The antibody Fv in this study covered a patch of a Micromonosporaceae polyketide cyclase made up of an exposed loop, the helix following it and a neighbouring strand hairpin. All structures were models, and every effect on binding came from calculation rather than experiment.

Target sequence: MTTAFIPAFTTSAIVERPAPEVWARLTDWPAAPAWMPGVDSVRVEGERLTFRARGRERTGRVEVVEPGRTVVLHSAQGGVSAAYTYTCEPDGDRTRVALTADCRAGGVWRPFGGLLRAAIRRADGGQLAAFKQVVEAG

Starting Fv: VH: QVQLVQSGAEVKKPGASVKVSCKASGYTFTDYYMHWVRQAPGQRLEWMGDIDDDSDDTGYNQKFKGRVTITRDTSASTAYMELSSLRSEDTAVYYCARNSDDAIDSWGQGTLVTVSS VL: DIVMTQSPLSLPVTPGEPASISCRSRQSLVYAGGLTILAWYLQKPGQSPQLLIYKVSDRASGVPDRFSGSGSGTDFTLKISRVEAEDVGVYYCFQVLEYTATFGGGTKLEIK

Folding the sequences together gives this model.
Amino acid sequence: MTTAFIPAFTTSAIVERPAPEVWARLTDWPAAPAWMPGVDSVRVEGERLTFRARGRERTGRVEVVEPGRTVVLHSAQGGVSAAYTYTCEPDGDRTRVALTADCRAGGVWRPFGGLLRAAIRRADGGQLAAFKQVVEAG
Amino acid sequence: QVQLVQSGAEVKKPGASVKVSCKASGYTFTDYYMHWVRQAPGQRLEWMGDIDDDSDDTGYNQKFKGRVTITRDTSASTAYMELSSLRSEDTAVYYCARNSDDAIDSWGQGTLVTVSS
Amino acid sequence: DIVMTQSPLSLPVTPGEPASISCRSRQSLVYAGGLTILAWYLQKPGQSPQLLIYKVSDRASGVPDRFSGSGSGTDFTLKISRVEAEDVGVYYCFQVLEYTATFGGGTKLEIK
């Protein structure tokens, strides 16, 4: 009866910077458009984020599961829910960053879950590679 | 070859119920959703609801809530739509339609339901 | 619910000439990941609807290449490069967004 969250993608990258620096850059959400393709701006109000992309605004919610280690970005729009889980794991003076994007299609979207997962993967599957480049450049 | 064959035309009185069947062949019935769509004479197509033929999870257009029930029998590869408390404005052709991975791509031949006193 | 407005309501066309049918929404139909569920159907006289175009511009199997779909956001178009007699019927756009799926009001294509 209840639809489950199903992975759209999982990626990881080694960032050549110490974990505290990587975490600070990752959670600096107003700077996220530099590594989130298609996002023009991000505004932060407590745990709420407002994204502007392609002429539309969307809201999300940030949940810090473990400071310095794990943060989840939640979004919901109509019958679709998504959760982006980022983890930072220290590796000496480098950091292993992982991203899992999960989604749940409900309501009238239920027949289109495969299309939805593919679209999310195409839009966001390159985020960590872009993040690595941005962080390591400066 | 995907085929959706619906039960025959029905004439009903106001207040009655009608149950339309849709027998599927040419594909694995439980792999896809089934939709029900109606069309009153001279009017646009109107989505009524859908069912996951695997899990029997359903979704309904709020316009019909409380009056429409969508079910299926996987052993018979058959979906059903039942509309209760019929009114004259329910006179329409009722279609079943399969949702592929990408779109609603196959339609039954339609079942005329006429509601008259 | 999202209202889909089609124009024109009736479209008389001389065989061999192009036709263009518009479908418009008040809200953008672009959803998560850039996904847009927008389809076009043809209902020929006395027949069930048949799929022509899905995902805005993808042609369904067996549909002639004279049919094309385009558009984004709130405005979508179905074009027929050269109308043939077999193209007569009513054309409907169809969308999925939020909590319901809706059809446009239809455009009746007729041969002059």
């Amino acid at each position: 009866m209840t639809t489950a969250f199903i992975p759209a993608f999982t990626t990881s990258a080694i960032v050549e910077r110490p974990a505290p620096e990587v975490w600070a850059r990752l959670t600096d959400w107003p700077a996220a458009p530099a590594w989130m393709p298609g996002v023009d701006s991000v505004r932060v109000e407590g745990e709420r984020l407002t994204f502007r992309a392609r002429g539309r605004e969307r809201t999300g919610r940030v949940e810090v599961v473990e400071p310095g280690r794990t943060v989840v970005l939640h979004s919901a729009q109509g019958g679709v829910s998504a959760a982006y889980t980022y983890t930072c794991e220290p590796d000496g003076d480098r950091t292993r960053v992982a991203l899992t994007a999960d989604c749940r299609a409900g309501g009238v979207w239920r027949p289109f879950g495969g299309l939805l997962r593919a679209a999310i993967r195409r839009a966001d599957g390159g985020q960590l590679a872009a993040f690595k480049q941005v962080v390591e450049a400066g | 070859q995907v085929q959706l064959v619906q039960s025959g035309a029905e004439v009903k009185k106001p207040g009655a119920s009608v149950k339309v069947s849709c027998k599927a062949s040419g594909y694995t019935f439980t792999d896809y959703y089934m939709h029900w769509v109606r069309q009153a004479p001279g009017q646009r197509l109107e989505w009524m609801g859908d069912i996951d033929d695997d899990s029997d999870d359903t979704g309904y257009n709020q316009k019909f809530k409380g009056r429409v029930t969508i079910t299926r029998d996987t052993s018979a590869s058959t979906a059903y739509m039942e509309l209760s408390s019929l009114r004259s404005e329910d006179t329409a052709v009722y279609y079943c339609a399969r949702n592929s991975d990408d779109a609603i791509d196959s339609w039954g031949q339609g079942t005329l339901v006429t509601v008259s006193s | 619910d999202i209202v889909m407005t089609q124009s024109p309501l009736s479209l008389p066309v001389t065989p061999g000439e192009p036709a263009s049918i518009s479908c418009r929404s008040r809200q953008s139909l672009v959803y998560a990941g850039g996904l847009t569920i927008l389809a076009w159907y043809l209902q020929k006289p006395g027949q069930s609807p048949q799929l022509l175009i899905y995902k805005v511009s993808d042609r369904a199997s067996g549909v002639p290449d004279r049919f094309s779909g385009s558009g984004s956001g709130t405005d979508f178009t179905l074009k027929i490069s050269r109308v043939e007699a077999e193209d007569v019927g009513v054309y409907y756009c169809f969308q999925v967004l939020e909590y319901t799926a809706t059809f446009g009001g239809g455009t009746k294509l007729e041969i002059k």

Fv residues carry the prefix HC (heavy chain) or LC (light chain) and are numbered sequentially along each chain; unprefixed residues belong to the target. Initially, HC D50 and HC D57 formed salt bridges with R110, while the light chain lay against V108, W109, F112 and the helix. Each mutant was made from, and compared with, the best design so far, called the template.

LC Y31L with LC E98M was predicted to be tolerated, ranking about level with the template, which was kept. In CDR-L1, leucine still packed against V80 and W109 but lost the tyrosine's hydrogen bonds to the backbone of Q77 and G78. In CDR-L3, the methionine settled against G78, and LC L29 gained contact with Q77 and W109, so new packing may have offset the lost bonds.

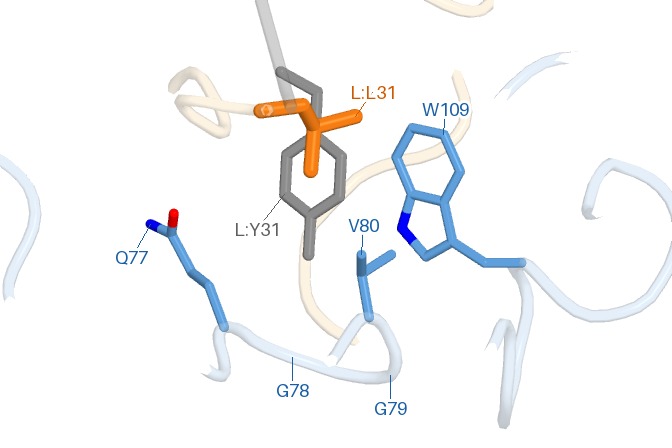
LC Y31L beside Q77, G78, V80 and W109, with the old side chain gray, the new one orange and target residues blue. Dashes in these pictures mark polar contacts in a single prediction; the description keeps to bonds found in a majority of the models.

Combining HC D57V, LC I37V and LC E98Q was predicted to be severely damaging. No reliable bound arrangement emerged. Valine could not reproduce the salt bridge from HC D57 to R110, and shortening LC I37 may have loosened its fit against W109 and F112.

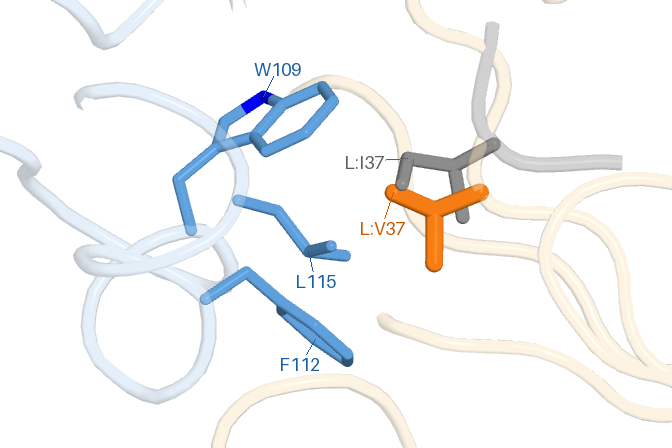
LC I37V with W109, F112 and L115.

The mutant carrying HC G59N, LC L35F and LC Y99S scored far below the template, and its placement was uncertain. LC L35 had nestled against W109, L115 and L116, where a rigid ring might fit poorly, while serine removed the ring that had rested on G78.

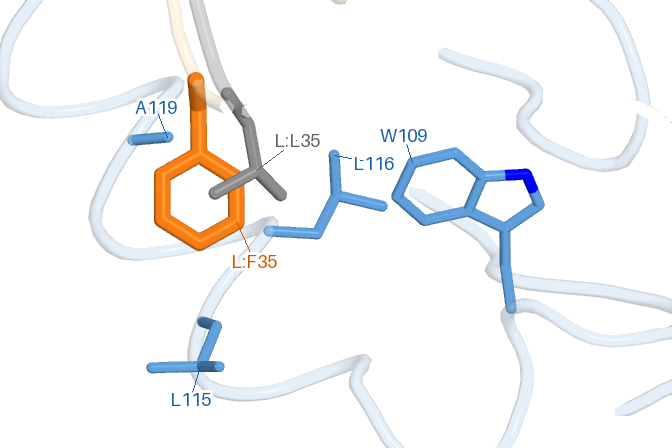
LC L35F near W109, L115, L116 and A119.

For LC Y31D, LC V96L and LC E98Y together, the predicted effect was strongly negative. The complex could not be modelled with confidence. Aspartate put a charge where tyrosine had packed on V80 and W109, plausibly a costly burial, and leucine may have crowded the site of LC V96 among V108, W109 and F112.

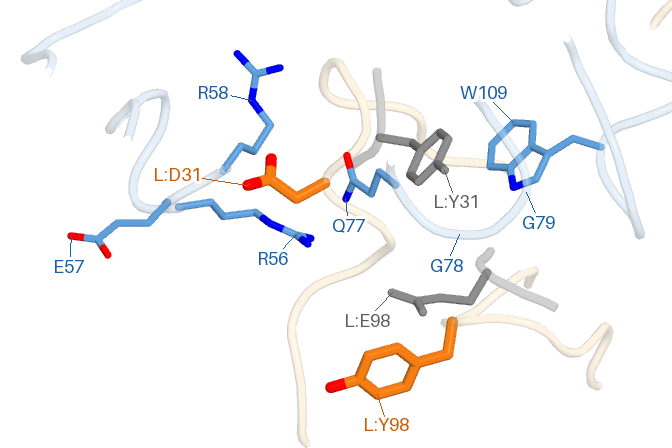
LC Y31D and LC E98Y, overlaid on the template's pose, near R56, Q77, G78 and W109.

With LC A32F, LC G33N and LC I37V, the modelled interaction became weaker. Two small CDR-L1 residues that had grazed the helix gave way to a phenylalanine packing on R58 and making a backbone hydrogen bond to Q77, and an asparagine bonding to Y84. The valine still touched W109 and F112. These contacts did not explain the decline.

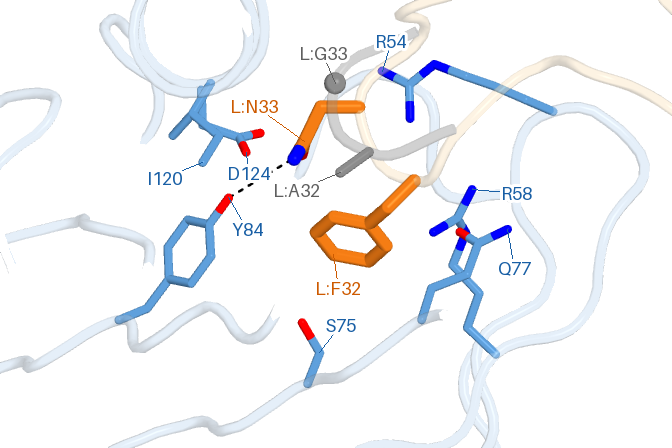
LC A32F and LC G33N among R58, Q77, Y84 and I120.

HC A103V, LC Y99D and LC T100L jointly ranked worse than the template. The valine and leucine remained marginal to F112 and V108, respectively. The aspartate gave up the tyrosine's packing on G78, and LC V30 lost its backbone hydrogen bond to R56. These losses apparently outweighed a new backbone bond from LC E98 to W109.

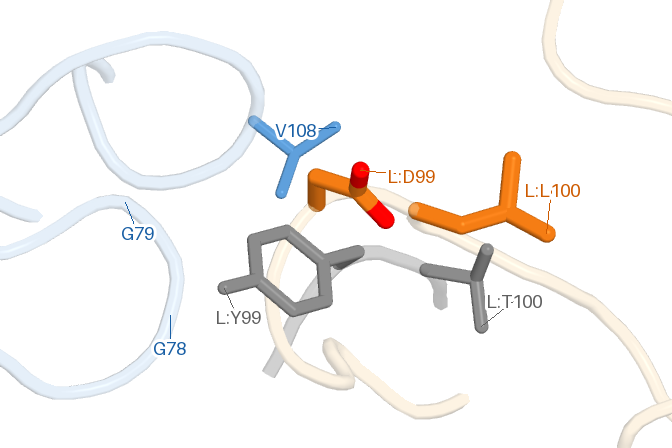
LC Y99D and LC T100L beside G78, G79 and V108.

Introducing HC D50T, HC G59L and LC Y31T made the modelled interaction much weaker, leaving no dependable pose. The mutant lacked both a carboxylate that had paired with R110 and the ring that had lain against Q77, V80 and W109. Either loss could have mattered.

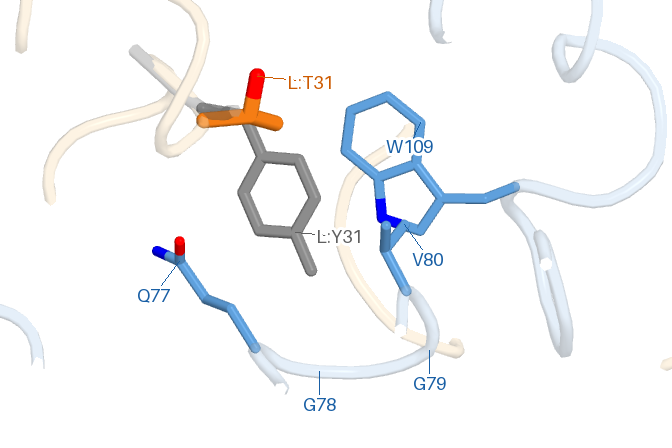
LC Y31T, superimposed on the template's pose, with Q77, G78, V80 and W109.

The pair HC D102G and LC G33N was predicted to be highly damaging, with the binding geometry unresolved. The original residues had only brushed F112 and the helix, so lost contacts offered little explanation. Glycine permits unusual backbone angles, and adding one to CDR-H3 while removing one from CDR-L1 may have altered the loops.

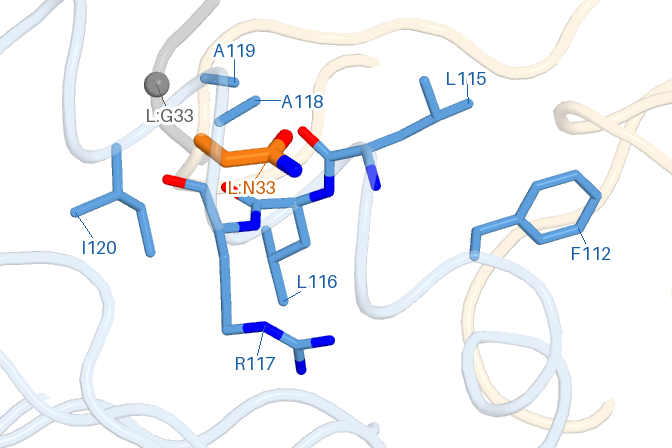
LC G33N, placed on the template's pose, alongside L115, L116, A119 and I120.

HC H35N with LC V30E scored above the template and replaced it. The histidine in CDR-H1 had scarcely reached P111, and the asparagine made no lasting contact. The glutamate lost the valine's backbone bond to R56 and lay only loosely near R54 and R56, while LC E98 gained a backbone bond to W109. Attraction to the arginines may have helped, although no salt bridge appeared.

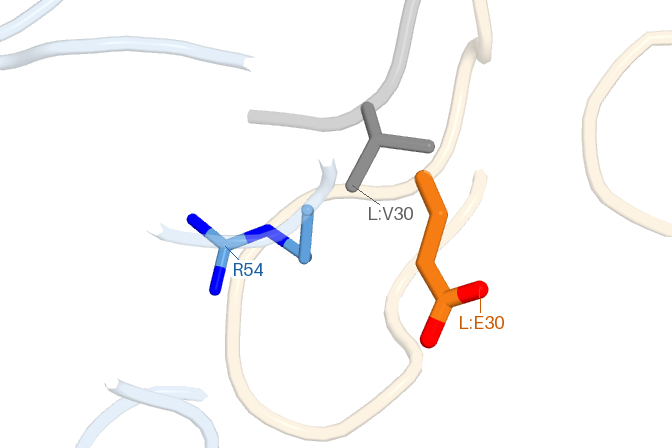
LC V30E near R54.

On this background, HC Y33F, LC A32I and LC L97Y were together predicted to be advantageous, and all were carried forward. Phenylalanine preserved the packing on R110 and P111 without a hydroxyl. Isoleucine reached A119, I120 and A123 on the helix, where alanine had made only glancing contact, and the new CDR-L3 tyrosine packed against W109. The added nonpolar contact probably outweighed a lost backbone bond between LC S28 and R56.

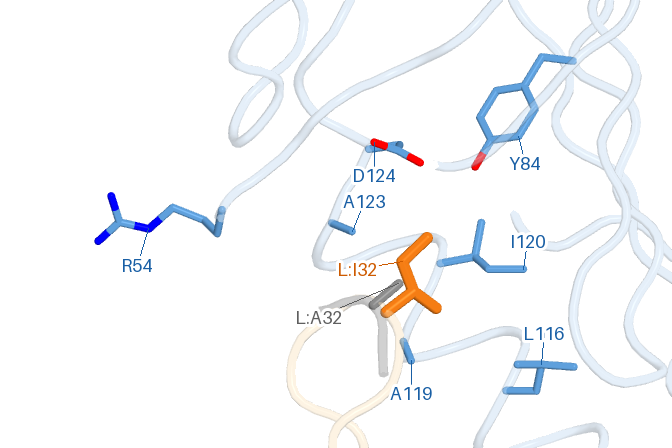
LC A32I with L116, A119, I120 and A123.

The reversion HC F33Y, accompanied by LC G33N and LC Y97D, ranked far worse. The restored tyrosine packed as the phenylalanine had. LC G33 had by now acquired a backbone hydrogen bond to R122, which asparagine exchanged for contact with A123. Aspartate bonded to W109 through backbone but no longer packed on it. Losing aromatic contact and bringing a charge beside tryptophan may have cost more than neighbouring residues recovered.

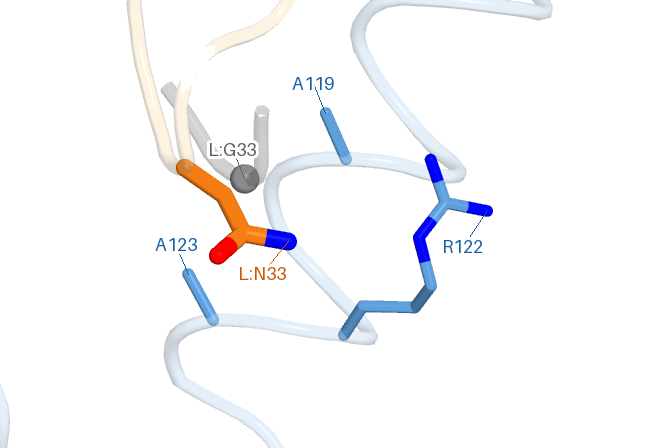
LC G33N beside A119, R122 and A123.

HC F33L, LC L35H and LC I37G had a large negative predicted effect, and no convincing complex was obtained. All three altered hydrophobic contacts: leucine replaced the ring on R110 and P111, polar histidine replaced the leucine against L115, L116 and A119, and glycine presumably left a gap beside W109 and F112.

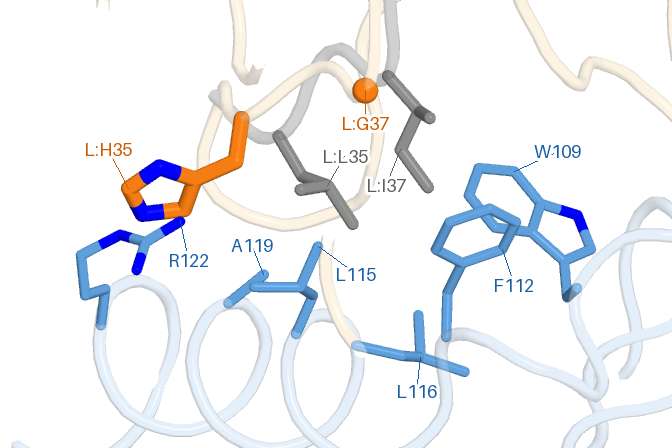
LC L35H and LC I37G, laid over the template's pose, near W109, F112, L115 and L116.

The conservative set HC F33Y, HC D50E and LC I37V scored below the template. Each kept its partners, including the glutamate's salt bridge to R110. However, LC Y97 left W109 and hydrogen-bonded to R56. Small changes in side-chain size may have shifted the fit, though new packing elsewhere left the cause unclear.

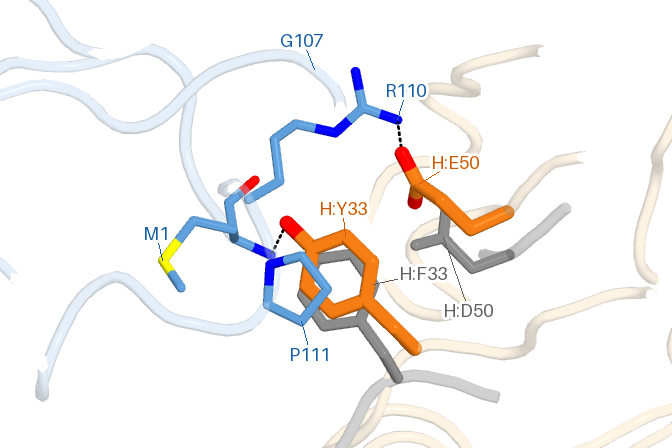
HC F33Y and HC D50E around G107, R110 and P111.

With HC D57E, HC G59T and LC I32M, the modelled interaction grew stronger, and this mutant became the template. In CDR-H2, glutamate kept the salt bridge to R110 and added a backbone hydrogen bond to it. Where glycine had hardly met the target, threonine packed on G107 and hydrogen-bonded to both the G107 backbone and R110. Methionine retained I120 and A123 but not A119. The richer polar network seemed the likeliest source of the gain, though no mutation was tested alone.

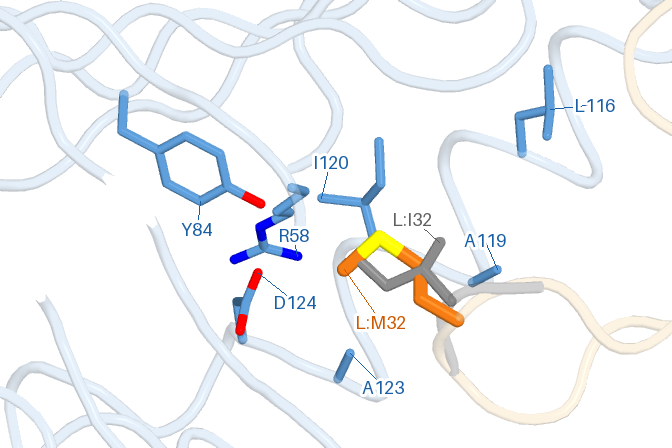
LC I32M among Y84, A119, I120 and A123.

Adding HC S100Y, LC K55R and LC A101G was predicted to be very damaging. The Fv could not be positioned reliably. LC K55 in CDR-L2 had packed on L115, whereas the other two positions had been peripheral to P111 and V108. Crowding by tyrosine or arginine was possible, but the contacts singled out no cause.

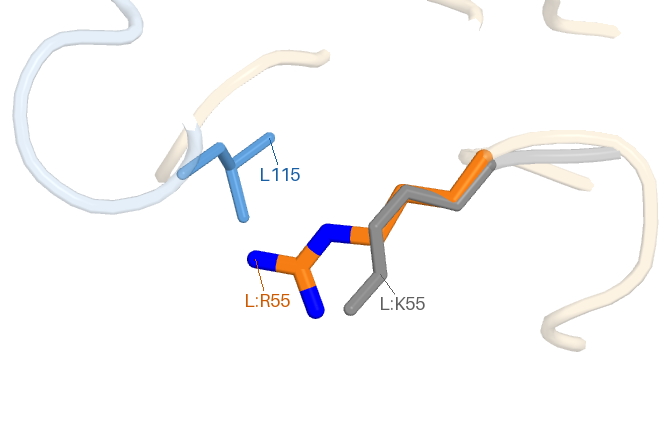
LC K55R, aligned to the template's pose, next to L115.

HC F33V, HC N99D and LC Y99P scored far below the template. Valine still met R110 and P111, and the CDR-H3 aspartate still met P111, although it brought a charge to a nonpolar partner. Proline abandoned G78. LC M32 also lost A123, and LC Y97 and LC E98 lost their hold on W109, suggesting a wider rearrangement that a few new contacts did not repay.

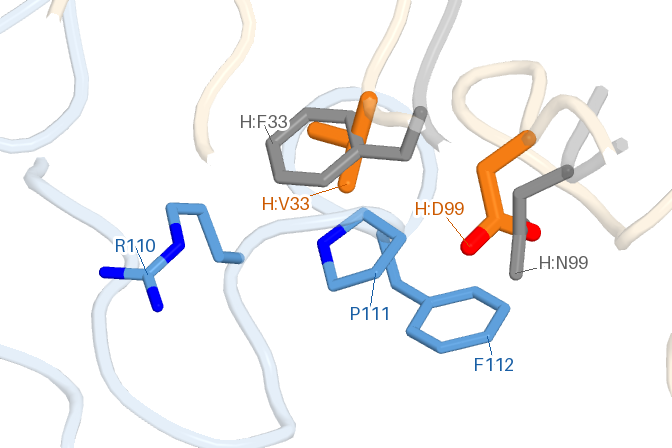
HC F33V and HC N99D beside R110, P111 and F112.

The best design overall therefore carried HC Y33F, HC H35N, HC D57E and HC G59T, together with LC V30E, LC A32M and LC L97Y. It ranked far better than the starting Fv, and its interface was predicted with confidence.

Final Fv: VH: QVQLVQSGAEVKKPGASVKVSCKASGYTFTDYFMNWVRQAPGQRLEWMGDIDDDSDETTYNQKFKGRVTITRDTSASTAYMELSSLRSEDTAVYYCARNSDDAIDSWGQGTLVTVSS VL: DIVMTQSPLSLPVTPGEPASISCRSRQSLEYMGGLTILAWYLQKPGQSPQLLIYKVSDRASGVPDRFSGSGSGTDFTLKISRVEAEDVGVYYCFQVYEYTATFGGGTKLEIK

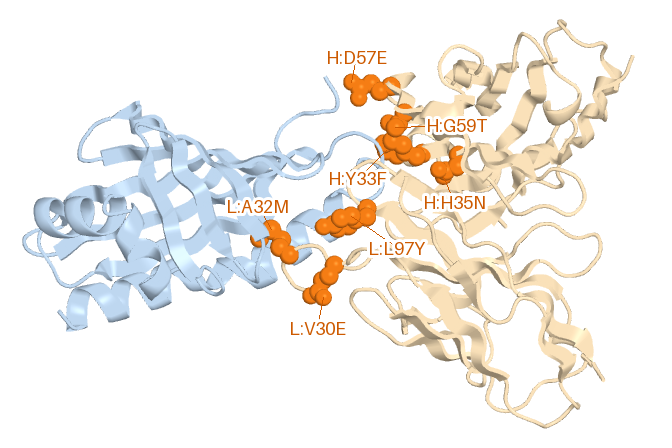
The final complex, with the target pale blue, the Fv pale orange and side chains that differ from the start as orange spheres.

The predictions favored a polar clasp around R110 beside a broad hydrophobic contact. The clasp used aspartate at HC 50, an acid at HC 57 and threonine at HC 59, with phenylalanine at HC 33 against R110 and P111. The nonpolar surface from V108 and W109 to the helix suited HC W47, LC L35, LC I37 and LC V96, reinforced by tyrosines at LC 31 and LC 97, although leucine was tolerated at LC 31 in one pairing. Isoleucine or methionine at LC 32 reached I120 and A123, and LC Y99 covered G78.

Because mutations always came in groups, the warnings applied to combinations rather than to proven single causes. The predictions disfavored mutants that removed either acid from R110, shortened LC I37, or replaced LC G33, LC L35 or LC Y99. They also argued against small polar or charged side chains in place of the rings packed on W109.